Engineer: The target is UPF0102 protein EV698_0134 from Pseudomonadota: MSQTSQDKGAAAEEDALRYLQREGLRLRARNFRIRRGEIDLIMEDSGEIVFVEVRARTPSRFGDGIDSITSAKKRRLIAAAKAWLQRQRNEPMTRFDVIAVTPGSHQVEWIRDAFHADE

The starting nanobody, numbered sequentially along its chain, is: QVQLVESGGGLVQAGDSLRLSCAASGRTFSRSSYGWFRQALGKEREFVAVITKLLGSTYYTDSVKGRFTISRDNAKNTVYLQMNSLKPEDTAVYYCARLLRGYNSRSTSPEHYAYWGQGTQVTVSS

In silico complex, binder last:
Amino acid sequence: MSQTSQDKGAAAEEDALRYLQREGLRLRARNFRIRRGEIDLIMEDSGEIVFVEVRARTPSRFGDGIDSITSAKKRRLIAAAKAWLQRQRNEPMTRFDVIAVTPGSHQVEWIRDAFHADE
Amino acid sequence: QVQLVESGGGLVQAGDSLRLSCAASGRTFSRSSYGWFRQALGKEREFVAVITKLLGSTYYTDSVKGRFTISRDNAKNTVYLQMNSLKPEDTAVYYCARLLRGYNSRSTSPEHYAYWGQGTQVTVSS
């Protein structure tokens, strides 16, 4: 019963997607990539587009899940979000959320508006 | 709670320029689109310009295209309207407002906006 780190990331992403869909959000895209960035999940919440970063959490190491997102990761998320948005027919409102998934337990922490593009 | 405060209006002559400012209080400035609207005496409030949140795209009513420029400075929580080549027809009270969630980021409908400022008078004499 061994899993690669890709398998563990895919399981966490699936847990996050299931959780967000249960909360009423609709999936618009997953694993959106450009050369300079990527987004794990792109969801829609009552007309607002939500760009979601999914992270696996190690309970013994976390003080705050938000604090572990580097400036470089934020820049990659923002670049991908802009690229995705420019392909859309309209320009909806947007936000960036983080989902932290505890491995093995499937427990999810949802951090709405975790950061902003001008941070 | 968001408060918006317009400034920079005044009495000018046709052909002059003015720069309006809209200062936002609160920590959520970067989370929305902002629009400028105007209301001339005896008329309904009409859309002038909008600047969107993430892409910073700008959209203008036809009568001001090429003369007015909307911009934003997220570090200063401020939206600007640079008004060049002003005409007597531009005379109005100018308002800024924040787009409500759930609408198109570039909506031109005043009903989709909230947190209207008090307005600043712009008067353009011929």
């Amino acid at each position: 019963m061994s899993q690669t780190s890709q398998d563990k990331g895919a399981a966490a992403e699936e847990d996050a997607l299931r959780y967000l869909q249960r909360e009423g959000l609709r999936l618009r895209a997953r694993n959106f990539r450009i050369r300079r960035g990527e987004i794990d999940l792109i969801m829609e919440d009552s007309g607002e587009i939500v760009f979601v970063e999914v992270r696996a959490r190690t309970p013994s190491r976390f003080g705050d899940g938000i604090d572990s997102i580097t400036s470089a990761k934020k820049r990659r998320l923002i670049a991908a979000a802009k690229a995705w948005l420019q392909r859309q027919r309209n320009e909806p409102m947007t936000r960036f959320d983080v989902i932290a998934v505890t491995p093995g337990s499937h427990q999810v922490e949802w951090i709405r508006d975790a950061f902003h593009a001008d941070e | 709670q968001v408060q918006l405060v317009e400034s920079g209006g005044g009495l000018v002559q046709a052909g002059d320029s003015l720069r309006l400012s809209c200062a936002a209080s609160g920590r959520t400035f970067s989370r929305s689109s902002y629009g400028w609207f105007r209301q001339a005496l005896g008329k309904e409030r009409e859309f002038v310009a909008v600047i969107t949140k993430l892409l910073g795209s700008t959209y203008y009513t036809d009568s001001v295209k090429g003369r007015f420029t909307i911009s934003r400075d997220n570090a200063k929580n401020t939206v600007y309207l640079q008004m060049n080549s002003l005409k007597p027809e531009d005379t109005a009270v100018y308002y800024c407002a924040r787009l409500l969630r759930g609408y198109n980021s570039r909506s031109t409908s005043p009903e989709h906006y909230a947190y209207w400022g008090q307005g600043t008078q712009v008067t353009v004499s011929s």

Analyst: Every structure and binding effect discussed here is a computed prediction, not a measurement.

Engineer: What do N104S and S105A do together in CDR3?

Analyst: They make a poorer predicted binder. Binder Asn104 only grazes the target, but Ser105 hydrogen-bonds to the backbone of target Glu91 and rests against Pro92. Losing its hydroxyl may matter, but this design has no reliable pose, and the two substitutions cannot be separated.

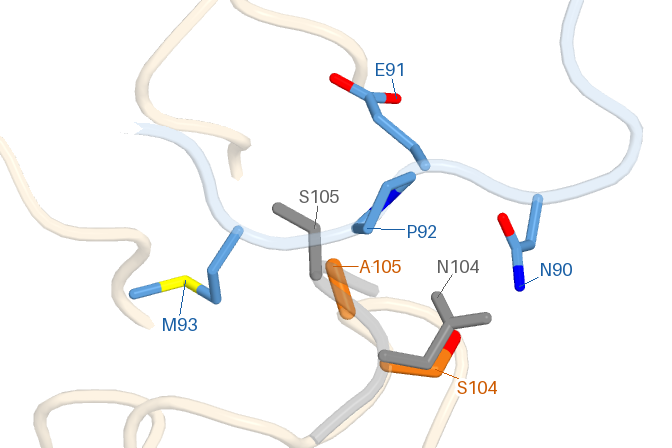
N104S and S105A overlaid on the earlier pose near target Asn90 to Met93, with old side chains gray, new ones orange and target residues blue. The close-ups each come from a single predicted structure, whose polar contacts are dashed; the text counts only contacts that most of the models share.

Engineer: How about L55I in CDR2 with R101F in CDR3?

Analyst: Predicted affinity falls. Binder Leu55 lies against Lys82, Leu85 and Gln86 of a target helix, while Arg101 forms a salt bridge with target Glu48. Isoleucine branches closer to the backbone, and phenylalanine has no charge. Either could be costly, though the new contacts are uncertain.

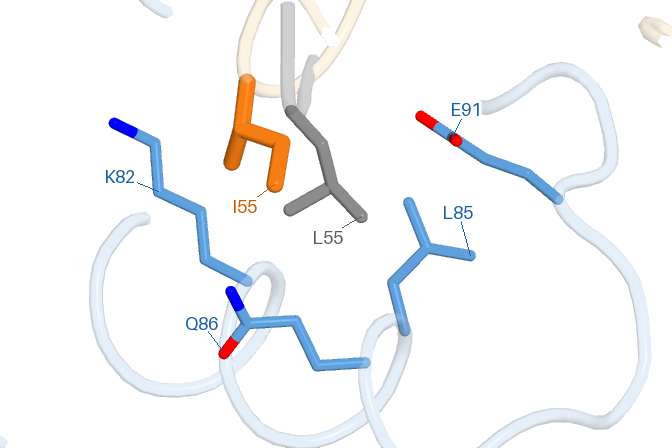
L55I overlaid on the earlier pose beside target Lys82, Leu85, Gln86 and Glu91.

Engineer: And S33Y in CDR1 with S105K?

Analyst: The pair is predicted to impair binding. Binder Ser33 brushes target Met93, and Ser105 sits against the same loop. Larger side chains may crowd it, though no dependable pose shows this. The starting design remains the reference.

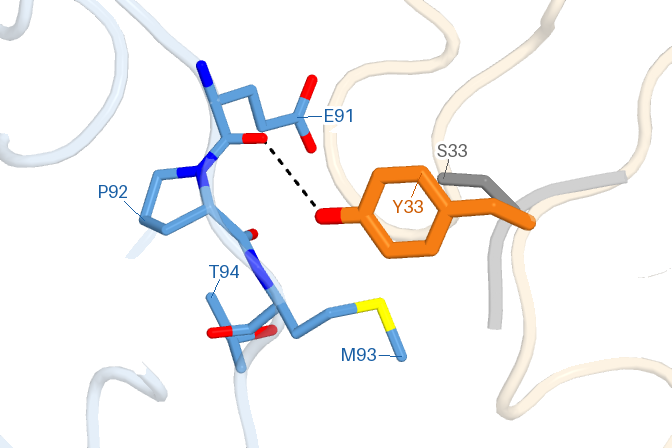
S33Y near target Glu91, Pro92, Met93 and Thr94.

Engineer: What happens with N104D alone?

Analyst: Predicted affinity rises, and this becomes the reference. Aspartate keeps asparagine's shape while adding a negative charge, and still only skims target Asn90 and Glu91, now also Pro92. Binder Ser105 gains a hydrogen bond to the backbone of target Pro92, and Ser30 replaces Asn74 against target Asp118. The benefit may therefore be indirect.

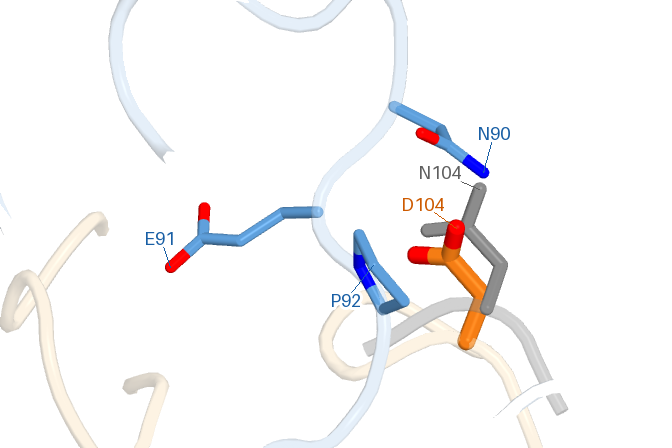
N104D beside target Asn90, Glu91 and Pro92.

Engineer: What about S57T in CDR2?

Analyst: Predicted affinity is essentially unchanged. Serine and threonine both offer a hydroxyl that hydrogen-bonds to target Glu91, and the extra methyl seems to add nothing. The reference keeps Ser57.

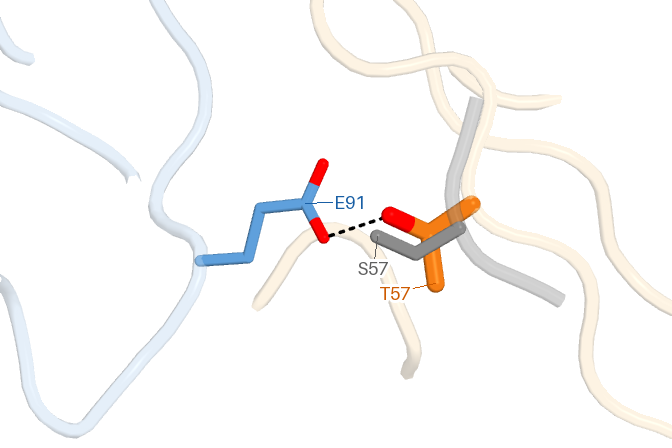
S57T beside target Glu91.

Engineer: How does Y103P with D104I fare?

Analyst: It is a much poorer predicted binder. Binder Tyr103 and Asp104 touch the target's Asn90 to Met93 loop only lightly, so their contacts explain little, and the design has no trustworthy placement. Proline restricts the backbone and isoleucine removes a charge, so CDR3 may change shape.

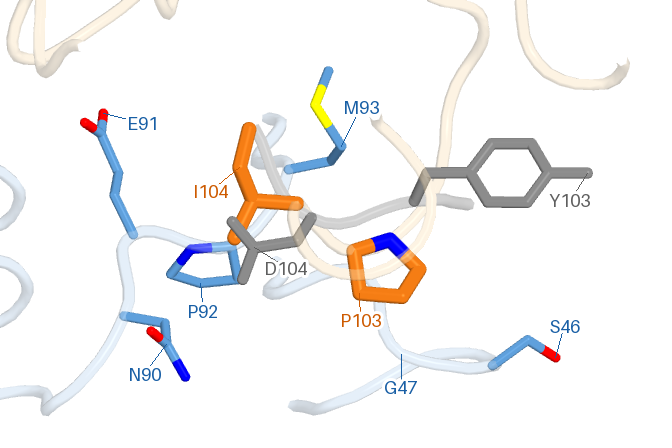
Y103P and D104I near target Ser46, Gly47 and Asn90 to Met93.

Engineer: And L54T in CDR2 with D104G?

Analyst: Predicted affinity falls sharply, leaving no clear pose. In the reference, binder Leu54 nestles against Ala81, Lys82 and Leu85 on the target helix. A shorter, polar threonine probably covers that patch poorly, but losing Asp104 could also be responsible.

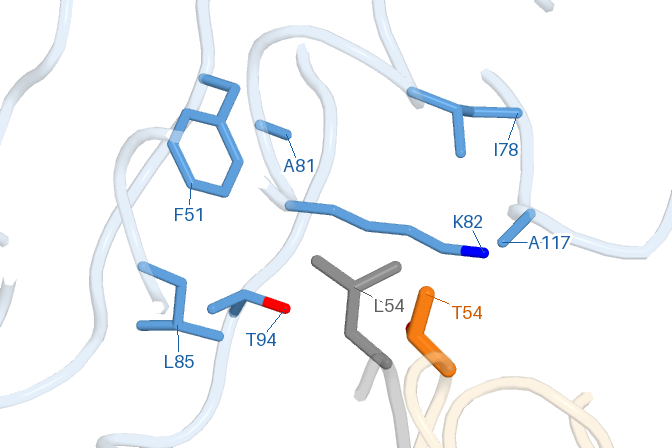
L54T overlaid on the earlier pose near target Ala81, Lys82 and Leu85.

Engineer: What does Y103G do by itself?

Analyst: It is predicted to impair binding severely. Binder Tyr103 makes only glancing contact with target Met93, which does not explain so large a loss. Glycine may loosen CDR3 in this sequence, but its position cannot be established.

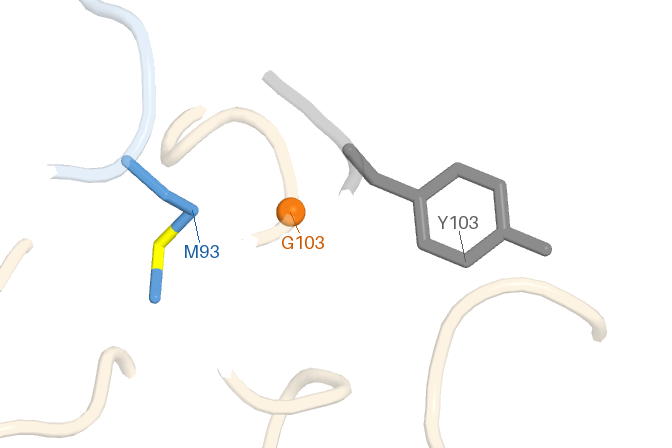
Y103G overlaid on the earlier pose beside target Met93.

Engineer: What about T52I and Y59Q, both in CDR2?

Analyst: They give a far poorer predicted binder, with no settled pose. Binder Thr52 presses against target Glu91 and hydrogen-bonds to it, whereas Tyr59 just reaches it. Isoleucine lacks the hydroxyl, a plausible cause, although the share of Y59Q is unknown.

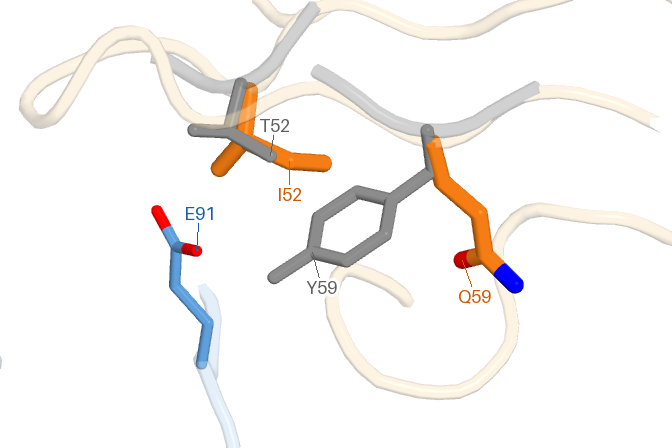
T52I and Y59Q overlaid on the earlier pose around target Glu91.

Engineer: How do L54W and L55I fare together?

Analyst: Predicted affinity drops steeply. Both binder leucines lie on the target helix around Lys82 and Leu85. The replacements are hydrophobic too, so shape may matter as much as greasiness, but the new arrangement is uncertain and neither can be singled out.

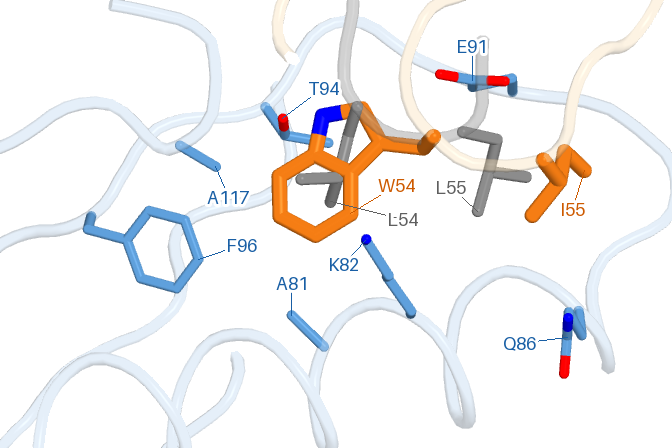
L54W and L55I near target Ala81, Lys82, Gln86, Glu91 and Phe96.

Engineer: And T52H alone?

Analyst: It is predicted to impair binding greatly, and no convincing pose emerges. Histidine can donate a hydrogen bond, but its ring is bulkier than threonine. Together with the isoleucine design, this suggests that target Glu91 needs a compact hydroxyl partner here.

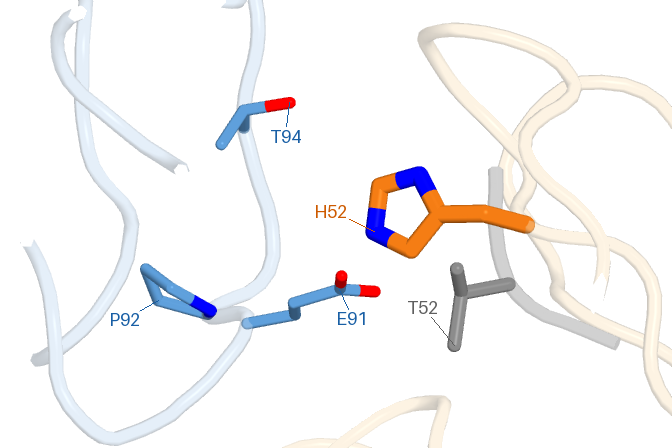
T52H near target Glu91, Pro92 and Thr94.

Engineer: What comes of S33L with S105K?

Analyst: This is a much poorer predicted binder. Binder Ser33 borders target Met93, and Ser105 hydrogen-bonds to the backbone of Glu91 and Pro92. The new contacts are unresolved. Crowding is again plausible, but Lys105 has only appeared alongside a larger residue 33, so either could be responsible.

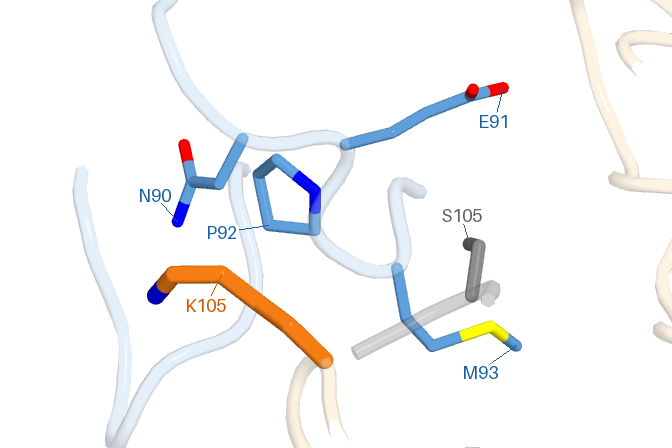
S105K overlaid on the earlier pose beside target Asn90 to Met93.

Engineer: What about S32D in CDR1?

Analyst: Predicted affinity stays about level. Aspartate, like serine, merely brushes target Met93. Binder Ser30 loses its contact with target Asp118, and Arg101 loses a salt bridge the reference makes with target Asp113, at no evident net cost. The reference still carries only N104D.

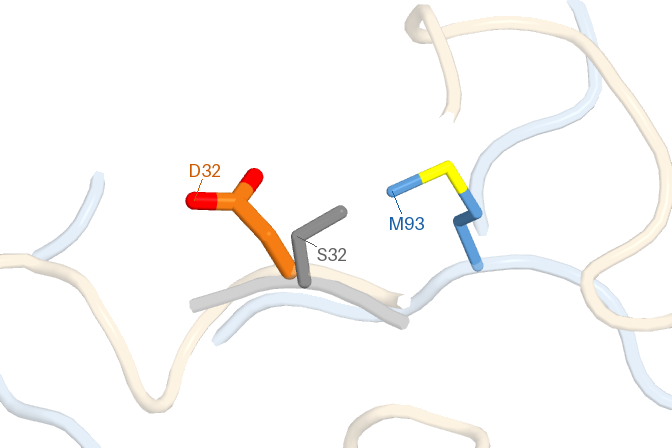
S32D beside target Met93.

Engineer: And L100E with Y103G in CDR3?

Analyst: The pair is predicted to improve binding and becomes the reference. Binder Gly103 now makes a backbone-to-backbone hydrogen bond with target Met93, which Tyr103 only grazed. Glu100 lightly touches Met93, whereas Leu100 had no lasting target contact. Ser105 also settles against Met93 but loses its bond to Pro92. Binder Arg101 loses the bridge to target Asp113, and Arg106 leaves target Asn90.

Since Y103G alone is a much poorer predicted binder, Glu100 evidently changes what glycine can do, perhaps by favoring a loop shape that brings the backbones together. L100E has no design of its own for comparison.

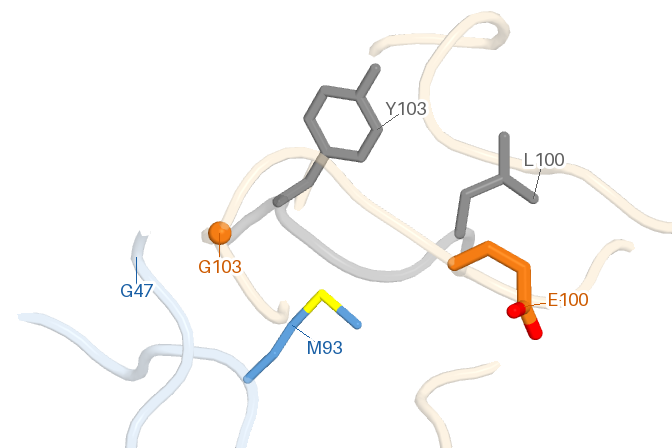
L100E and Y103G near target Gly47 and Met93.

Engineer: What do T58A in CDR2 and S105G in CDR3 do?

Analyst: Predicted affinity rises, and both enter the reference. Binder residue 58 has no persistent target contact as either threonine or alanine. Gly105 gives up serine's other contacts with target Glu91 and Met93 but keeps the backbone-to-backbone hydrogen bond to Glu91, so the hydroxyl is dispensable in this setting. Glycine may let the loop sit more comfortably, but the contacts do not explain the gain, and neither substitution can take sole credit.

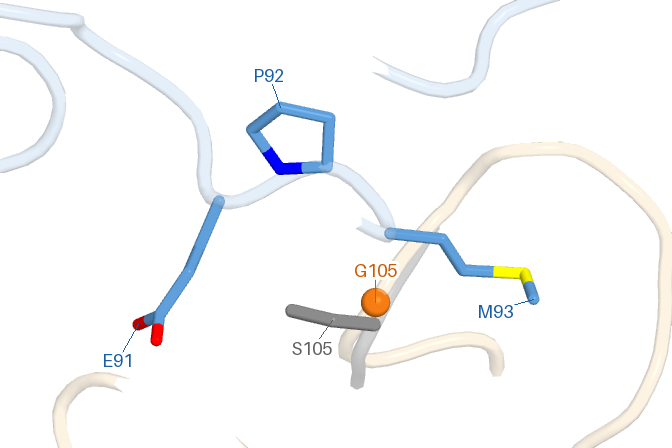
S105G beside target Glu91, Pro92 and Met93.

Engineer: Which design is best overall?

Analyst: That last one, carrying T58A, L100E, Y103G, N104D and S105G. It is a far better predicted binder than the start, with moderate confidence in its modelled interface: QVQLVESGGGLVQAGDSLRLSCAASGRTFSRSSYGWFRQALGKEREFVAVITKLLGSAYYTDSVKGRFTISRDNAKNTVYLQMNSLKPEDTAVYYCARLERGGDGRSTSPEHYAYWGQGTQVTVSS

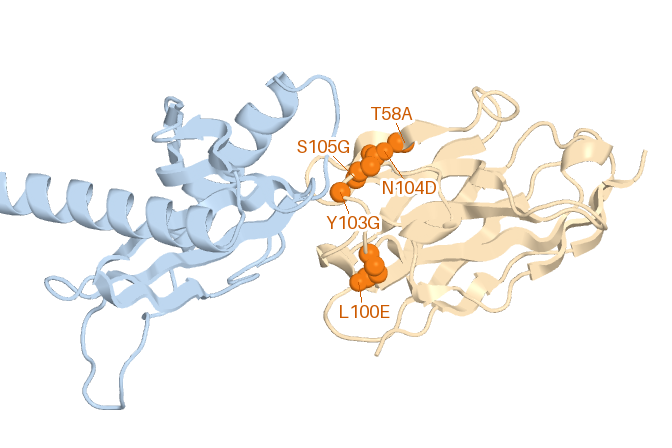
The final complex, with the target pale blue, the binder pale orange and side chains that differ from the start as orange spheres.

Engineer: What does this target want from a binder?

Analyst: The predictions favor small hydroxyl side chains around target Glu91: binder Thr52, and serine or threonine at 57, joined by Tyr59 in the final design. They favor keeping Leu54 and Leu55 against the helix at target Lys82 and Leu85, with Leu54 also reaching Phe96.

In CDR3, they favor backbone pairing, Gly103 with target Met93 and Gly105 with target Glu91, accompanied by Glu100 and Asp104, while Leu99 rests on Met93. Further hydrogen bonds join binder Ser30 to target Asp118, Arg31 to target His116, and Lys53 to the backbone of target Thr94, though no design varies those binder positions.

The predictions disfavor histidine at 52 and Gly103 without Glu100. With less certainty, because the substitutions come in pairs, they also argue against isoleucine at 52, reshaping the two CDR2 leucines, replacing Asp104, and enlarging residues 33 and 105.